User: An arginine stands out on my target, a DHFR domain-containing protein from Hyphomicrobiales, where it faces the first helix of an 82-residue minibinder.

Target: MSIEIVGHAVVSADGRIADHLRQMPAVLRNDKDWVRFQAALDRAQLVVLGRLGHEAHPNPGRRRLVATSRVERFEPIDDLVTLWNPAGMDFRDVAAELGVTDGVVAVVGGQQVFDYFLRRFTRFDLVTVDGALLPDGVPCFSTGWPDEVLAQAGLRVVERELLDPGVRLEVWRH

Starting binder: SREERQAELVRQFLDRITDASVALFGEKPEEAEAALREAQSLLDQLAETGAPVERRRAILEDLQADAAERRVEYDAEQRRRS

The two are predicted to dock like this:
């Protein structure tokens, strides 16, 4: 069996996931996307996120792999939370330590986590808010525009959906 | 062919700038700078094939600036410890 590694991001029209303070601005929030996103996280057997996102939003009942430079390799904290340093231990190795051998791993950012997983995604759900611009904001990927780097990683848009006026979903996969 | 070489250079370039981003996340600025030097070499080779490189050059330059800033902070911390 194989692991599906599924990225989830909401970007402004200029490809940003956060404001200049590294926080999710209200202009990127959408109730229909939120419901869809939460359902996806409930189906995932592991949620991978950065330390700031972990601290900003509770994920009760969900297994979490929290990417952080504060540990050398990995450190289980409790039944649901494990800290992990991507620079010290490859994802496949920490997934094996957690008993994750198949199913869905949801990768929910931020930028550094998306950068790490770019060449590992089997699917990426990219939501764009057409009316939002964040010129001083944090790019979704530091390595290029989302559509460019996803295509370069071998993914292609296979599904498009309008979730709400001005809120577009593209499903990217191999 | 030229197209196959260009595609491989682009893939390798993306790999090296991704390695640099991961190294910066892990607070390893020397590793990041090493990866960025390789990325620069790949970009130069890509330019030799006639491919447009300006967007990729801008990305590389941004990461090089981030790495240099992180290196200054790292070196200052090491001096305090010694």
């Amino acid at each position: 069996m194989s692991i599906e590694i599924v990225g989830h991001a909401v970007v402004s029209a200029d490809g940003r996931i956060a404001d200049h303070l590294r926080q999710m601005p209200a202009v990127l929030r959408n109730d229909k996307d939120w419901v869809r996103f939460q359902a996806a996280l409930d189906r995932a057997q592991l949620v991978v996120l950065g330390r700031l996102g972990h601290e900003a939003h509770p994920n009760p009942g969900r297994r979490r792999l929290v990417a952080t430079s504060r540990v050398e390799r990995f450190e289980p904290i409790d039944d649901l939370v494990t800290l992990w340093n991507p620079a010290g231990m490859d994802f496949r190795d920490v997934a094996a330590e957690l008993g994750v051998t198949d199913g869905v791993v949801a990768v929910v950012g931020g930028q550094q986590v998306f950068d790490y997983f770019l060449r590992r995604f089997t699917r990426f759900d990219l939501v764009t808010v057409d009316g939002a611009l964040l010129p001083d904001g944090v790019p979704c990927f530091s390595t290029g525009w989302p559509d460019e780097v996803l295509a370069q990683a071998g993914l292609r848009v296979v599904e498009r959906e309008l979730l709400d006026p001005g809120v577009r979903l593209e499903v990217w996969r191999h | 062919s030229r197209e196959e070489r260009q595609a491989e250079l682009v893939r390798q370039f993306l790999d090296r700038i991704t390695d640099a981003s991961v190294a910066l996340f892990g607070e390893k600025p020397e590793e990041a700078e090493a990866a960025l030097r390789e990325a620069q070499s790949l970009l130069d080779q890509l330019a030799e094939t006639g491919a447009p490189v300006e967007r990729r050059r801008a990305i590389l330059e941004d990461l090089q600036a981030d790495a240099a800033e992180r290196r200054v902070e790292y070196d200052a911390e090491q001096r305090r410890r010694s």

Model: Every structure and outcome here is computed, not measured. Each round changes binder residues in the reference, the best design so far, and is compared with it.

User: Binder Phe25 rests against target Ala67, Pro86 and Gln112. What would you expect from Phe25 to Gln?

Model: Expect weaker binding, with no reliable pose. A polar amide probably cannot replace the ring's packing.

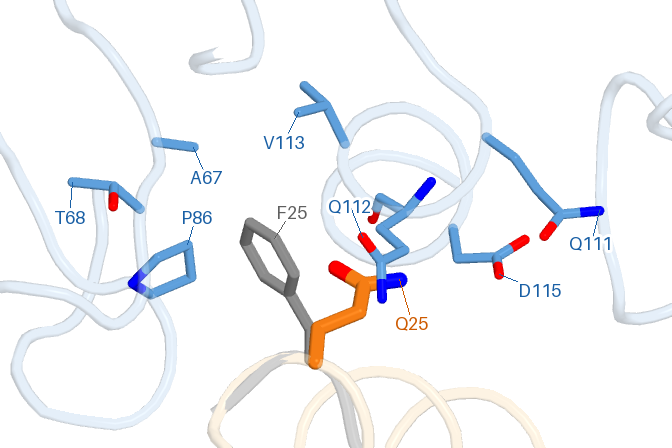
Phe25 to Gln overlaid near target Pro86 and Gln112, with the old side chain gray, the new orange and target residues blue. Each close-up shows one of several predicted models, with close polar atoms joined by dashes; the discussion ignores those that don't recur across predictions.

User: Thr18 touches target Arg119, and Asp19 forms a salt bridge with it. What is the net effect of Thr18 to Tyr with Asp19 to Glu?

Model: A predicted net loss. The placement is uncertain; either larger side chain might crowd the arginine.

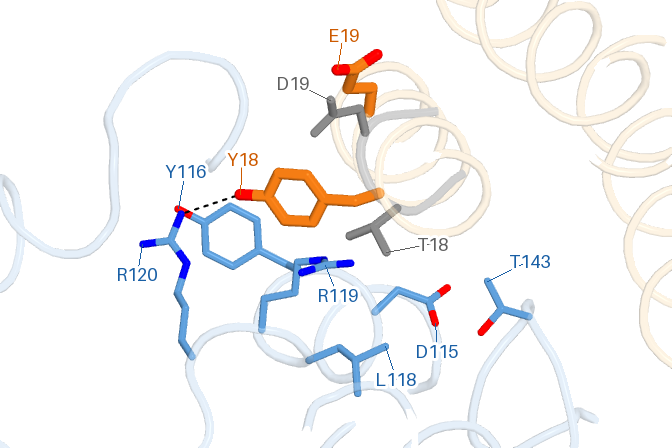
Thr18 to Tyr and Asp19 to Glu near target Leu118 and Arg119.

User: Is Thr18 to Asp with Arg55 to Ser an upgrade? Thr18 meets target Arg119, while Arg55 lies on target Trp145 and pairs with Glu148.

Model: No, a predicted downgrade, without a clear pose. Burying a charge or losing the salt bridge could be responsible.

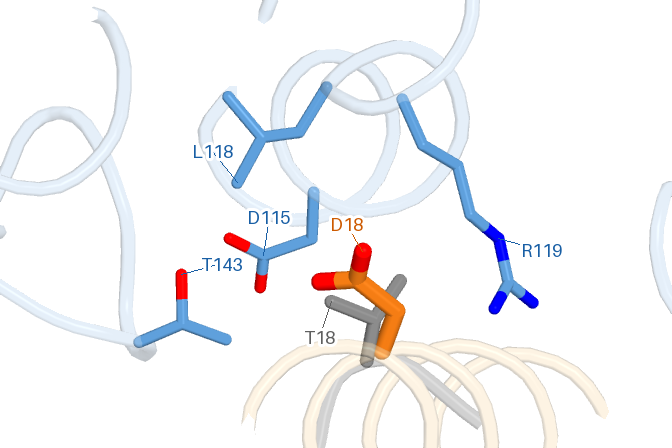
Thr18 to Asp overlaid near target Asp115 and Arg119.

User: Leu14 touches target Leu118 and Gln152, and Ile59 target Thr143 and Gly144. Does Leu14 to Met with Ile59 to Gln strengthen binding?

Model: No, modelled binding weakens, and no pose is dependable. More flexible side chains may pack less snugly.

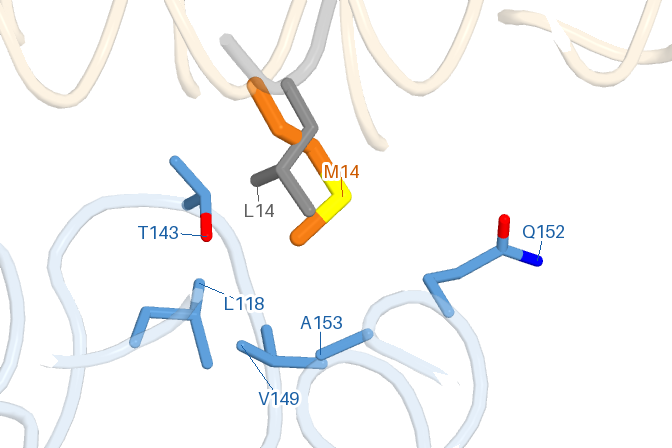
Leu14 to Met near target Leu118 and Gln152.

User: Gly26 only grazes target Ser69, Asn85 and Ala87. Is Gly26 to Thr worse than the reference?

Model: No, it is predicted to be far better, and becomes the reference. Thr26 meets target Pro86 and Tyr116, probably filling space that glycine leaves empty. Other contacts shift, with binder Arg11 reaching target Gln152.

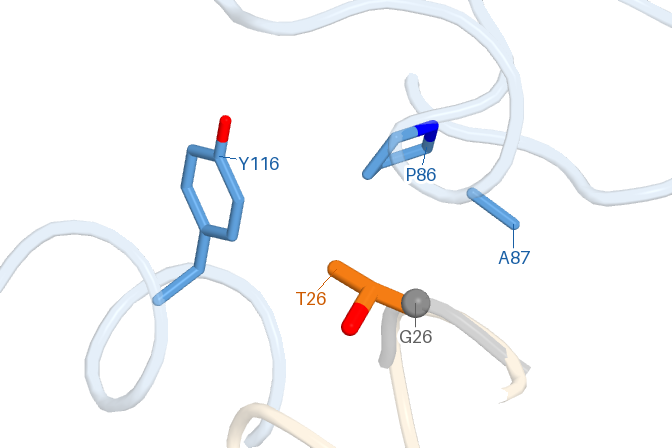
Gly26 to Thr overlaid near target Pro86, Ala87 and Tyr116.

User: Arg11 touches target Gln152, with a backbone hydrogen bond, and Ile59 touches target Thr143. How is binding affected by Arg11 to Gly with Ile59 to Tyr?

Model: Positively, in the prediction, and both carry forward. Gly11 hardly reaches the target, while Tyr59 spreads over target Pro139, Thr143 and Gly144. The broad ring may suit this loop, though neither change is tested alone.

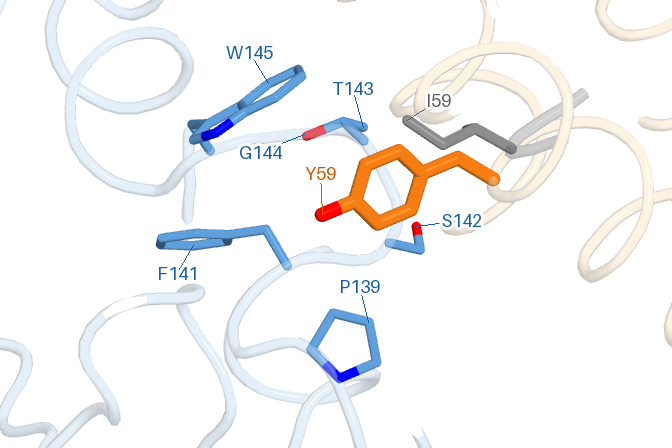
Ile59 to Tyr near target Pro139, Thr143 and Gly144.

User: Asp15 hydrogen-bonds to target Arg119 and Gln152; Phe25 now sits among target Pro86, Gln112, Val113 and Tyr116. What should I expect from Asp15 to His with Phe25 to Leu?

Model: Expect much weaker binding, with no settled pose. Leucine may underfill the ring's space, though histidine could also hurt.

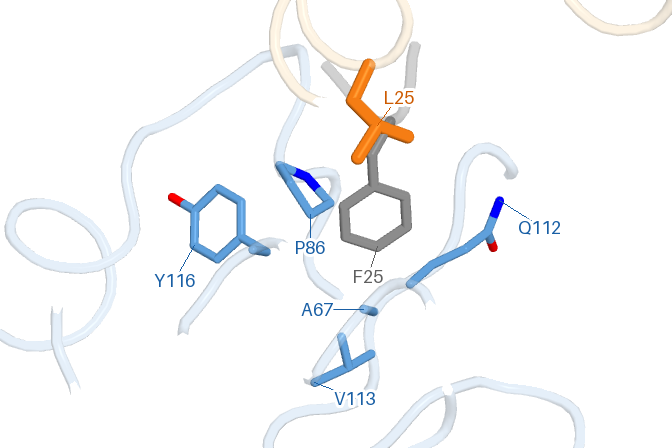
Phe25 to Leu overlaid near target Pro86, Val113 and Tyr116.

User: What is the net effect of Phe25 to Val alone, in that same pocket?

Model: A large predicted loss. The binder docks differently, with Val25 against target His20 and Asp136, suggesting that valine is too small to anchor the original arrangement.

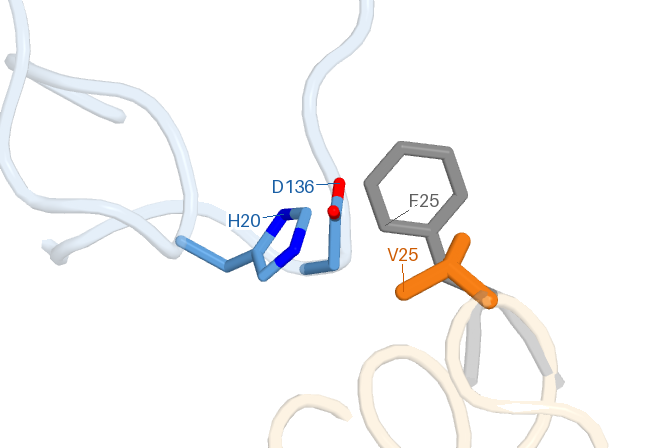
Phe25 to Val overlaid near target His20 and Asp136.

User: Gln12 has no lasting target contact, and Thr26 touches target Pro86 and Tyr116. Is Gln12 to Glu with Thr26 to Ile an upgrade?

Model: No, a predicted sideways move, so the reference stays. Ile26 keeps the same partners, suggesting that threonine's branched shape matters more than its hydroxyl.

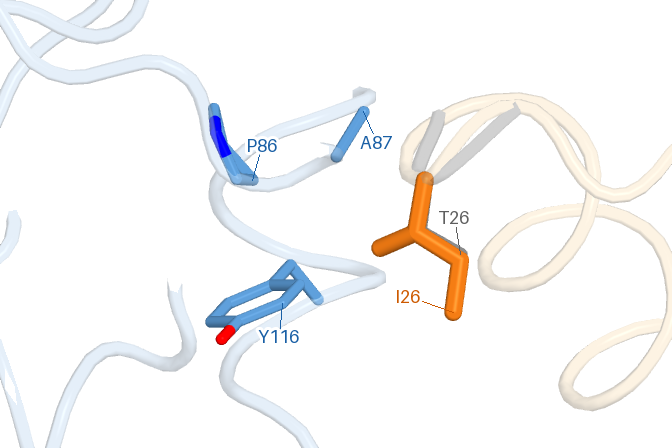
Thr26 to Ile near target Pro86 and Tyr116.

User: Arg55 lies on target Trp145 and hydrogen-bonds to the backbone of target Asp14. Does Arg55 to Tyr strengthen binding?

Model: No, computed binding stays about the same, and Arg55 remains. Tyr55 loses the hydrogen bond but still covers the tryptophan, while binder Arg70 gains one to target Gln112, perhaps compensating.

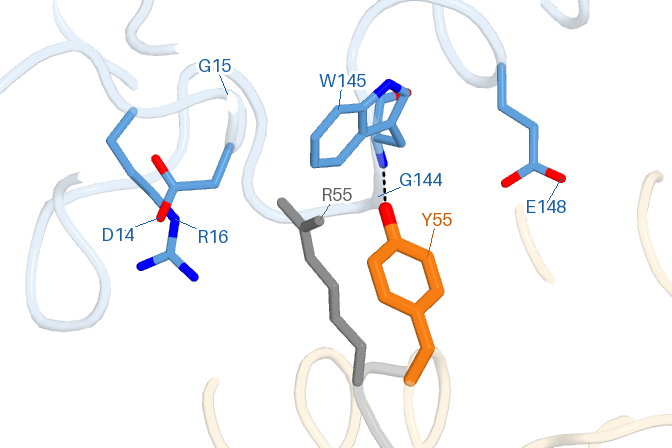
Arg55 to Tyr near target Asp14 and Trp145.

User: Asp15 bonds to target Arg119 and Gln152, and Glu27, in a binder loop, touches target Ala87. Is Asp15 to Glu with Glu27 to Gly worse?

Model: No, the predictions are comparable, and neither is kept. Glu15 adds a salt bridge to target Arg119, while Gly27 nearly loses contact and some packing elsewhere goes. These effects may cancel.

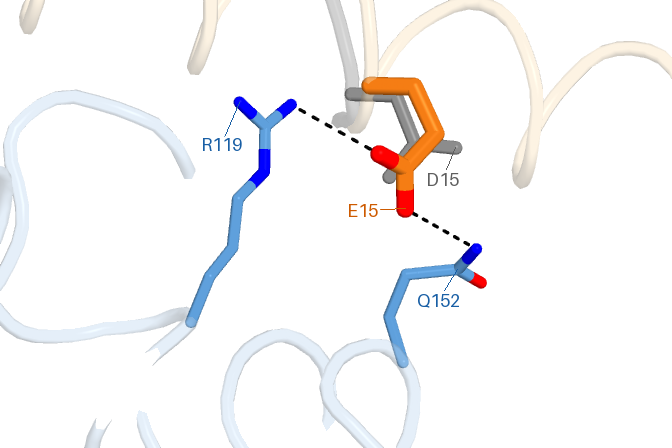
Asp15 to Glu near target Arg119 and Gln152.

User: On the binder's third helix, Arg55 meets target Asp14 and Trp145, and Arg56 pairs with target Glu148. How is binding affected by Arg55 to Gln with Arg56 to Ala?

Model: Very negatively, as modelled, with no trustworthy pose. Removing both positive charges beside acidic target residues is a plausible cause.

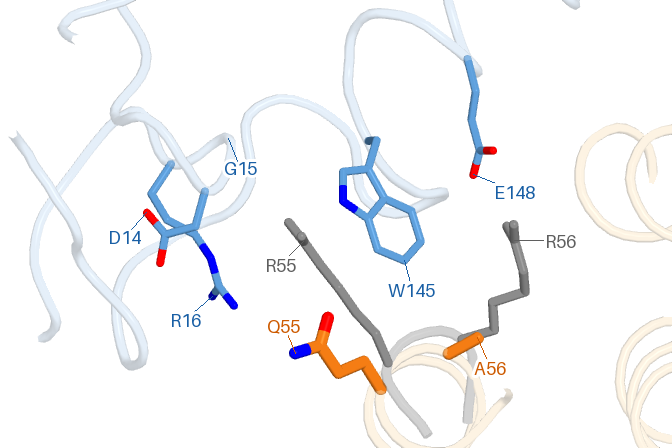
Arg55 to Gln and Arg56 to Ala overlaid near target Trp145 and Glu148.

User: Leu14 touches target Thr143, Glu148 and Gln152, and Glu27 target Ala87. What would you expect from Leu14 to Val with Glu27 to Gly?

Model: Expect roughly unchanged binding, so the reference holds. Val14 keeps those partners and adds target Val149, while Gly27 only brushes the alanine. A smaller hydrophobic residue apparently suffices at 14.

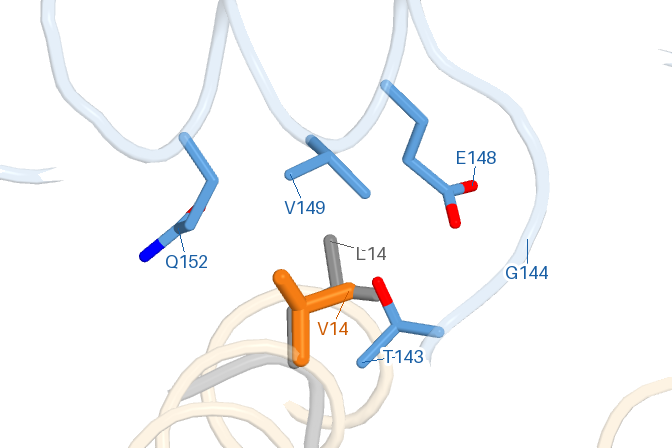
Leu14 to Val near target Glu148, Val149 and Gln152.

User: Gly11 skims target Gln152, and Phe25 occupies the pocket by target Pro86 and Tyr116. What is the net effect of Gly11 to Ser with Phe25 to Met?

Model: A large computed loss, leaving the pose unresolved. Flexible methionine probably substitutes poorly for a flat ring, though serine's share is unknown.

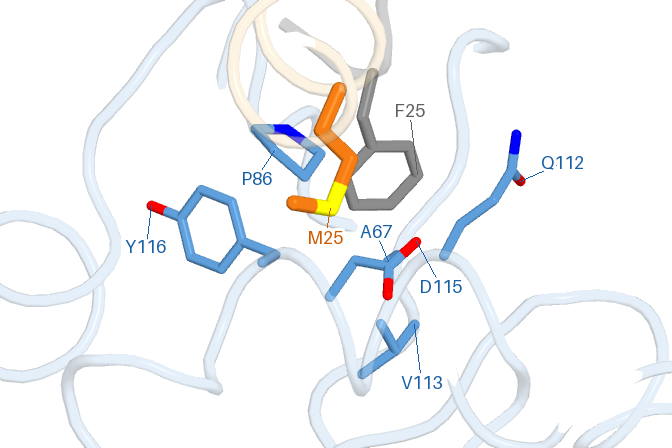
Phe25 to Met overlaid near target Pro86, Val113 and Tyr116.

User: Thr26 rests on target Pro86 and Tyr116, and Arg70 just reaches target Gln112. Is Thr26 to Leu with Arg70 to Gln an upgrade?

Model: No, a predicted downgrade. Leu26 keeps its partners, Gln70 has no stable contact, and binder Phe25 loses target Val113. Leucine branches farther out than threonine or isoleucine and may nudge the ring, but Gln70 could contribute.

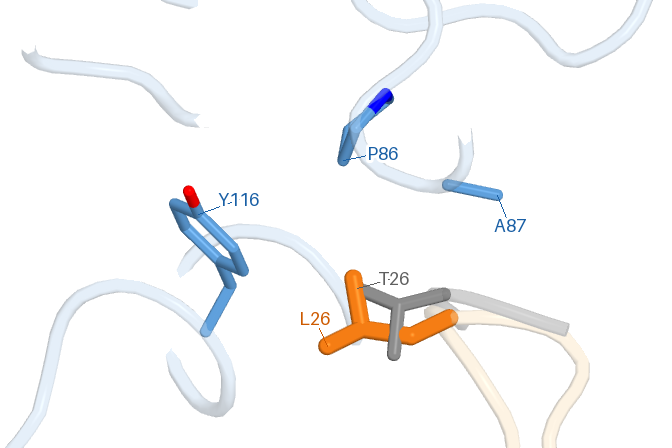
Thr26 to Leu near target Pro86 and Tyr116.

User: Leu14 meets target Thr143, Glu148 and Gln152, and Asp19 pairs with target Arg119. Does Leu14 to Val with Asp19 to Arg strengthen binding?

Model: No, predicted binding gets far weaker, with no credible pose. Since Val14 is tolerated in another pairing, the likelier cause is turning a salt bridge into repulsion between arginines.

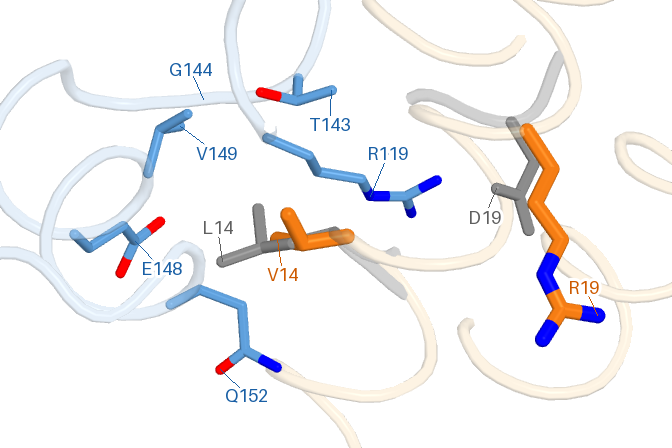
Leu14 to Val and Asp19 to Arg overlaid near target Arg119 and Gln152.

User: Ile17 touches target Thr143, and Thr18 target Leu118 and Arg119. Is Ile17 to Leu with Thr18 to Leu worse?

Model: No, it is predicted to bind better, and becomes the reference. Leu17 keeps its contact, while Leu18 also reaches target Asp115 and Thr143. Fuller nonpolar packing at 18 may explain the gain, though the changes are not separated.

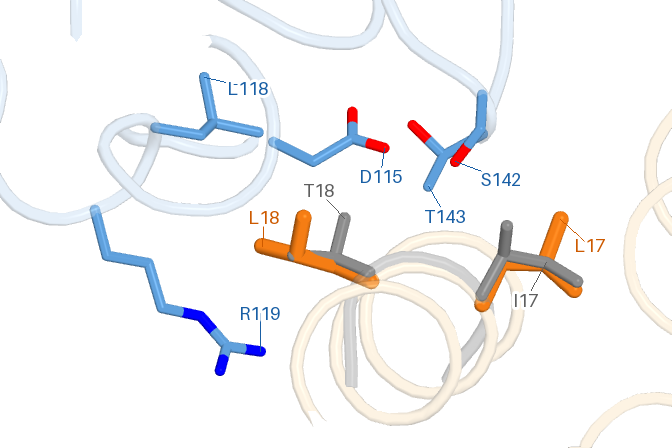
Ile17 to Leu and Thr18 to Leu near target Leu118, Arg119 and Thr143.

User: Phe25 still lies among target Pro86, Gln112, Val113 and Tyr116. How is binding affected by Phe25 to Asp?

Model: Very negatively, by prediction, and the placement is unreliable. A short, charged side chain probably loses the packing and is costly to bury.

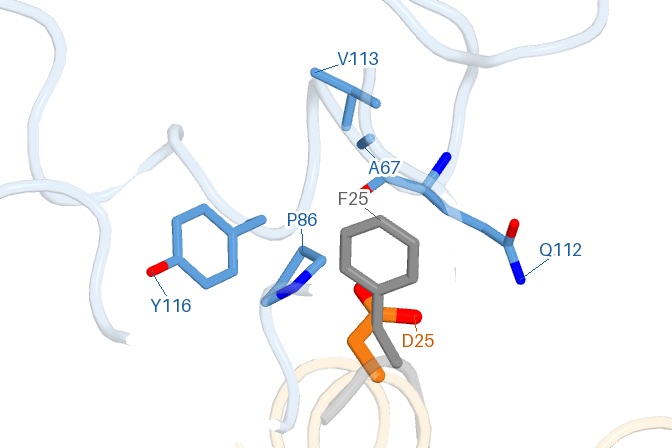
Phe25 to Asp overlaid near target Pro86, Val113 and Tyr116.

User: Which design ranks best overall?

Model: The one combining Arg11 to Gly, Ile17 to Leu, Thr18 to Leu, Gly26 to Thr and Ile59 to Tyr. It is predicted to bind far better than the start, with a confidently modelled interface.

Its sequence: SREERQAELVGQFLDRLLDASVALFTEKPEEAEAALREAQSLLDQLAETGAPVERRRAYLEDLQADAAERRVEYDAEQRRRS

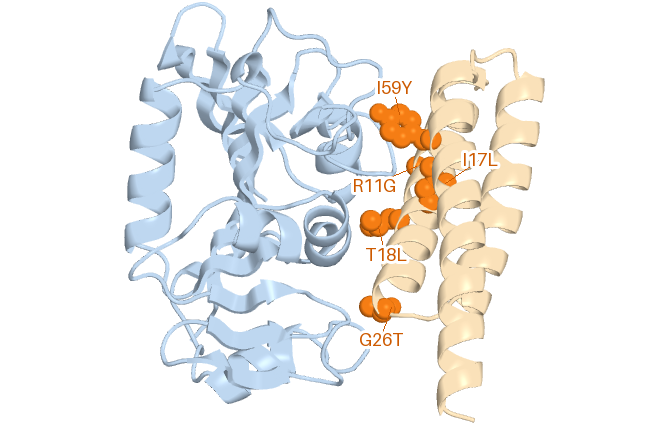
The whole complex, with the target pale blue, the binder pale orange and side chains that differ from the start as orange spheres.

User: What does this target want from a binder?

Model: The predictions favor phenylalanine at binder position 25, beside threonine or isoleucine at 26, covering the patch around target Pro86 and Tyr116. They also favor Asp19 opposite target Arg119, Leu18 against target Leu118, Tyr59 along the target's Thr143 loop, and Arg56 by target Glu148, though that evidence comes from paired changes. There is latitude at binder position 14 for leucine or valine, at 15 for either acid, and at 55 for arginine or tyrosine.

They disfavor giving up the ring at 25 or leaving glycine at 26. Less certainly, they argue against leucine at 26, aspartate or tyrosine at 18, a positive charge at 19, and removing both arginines at 55 and 56.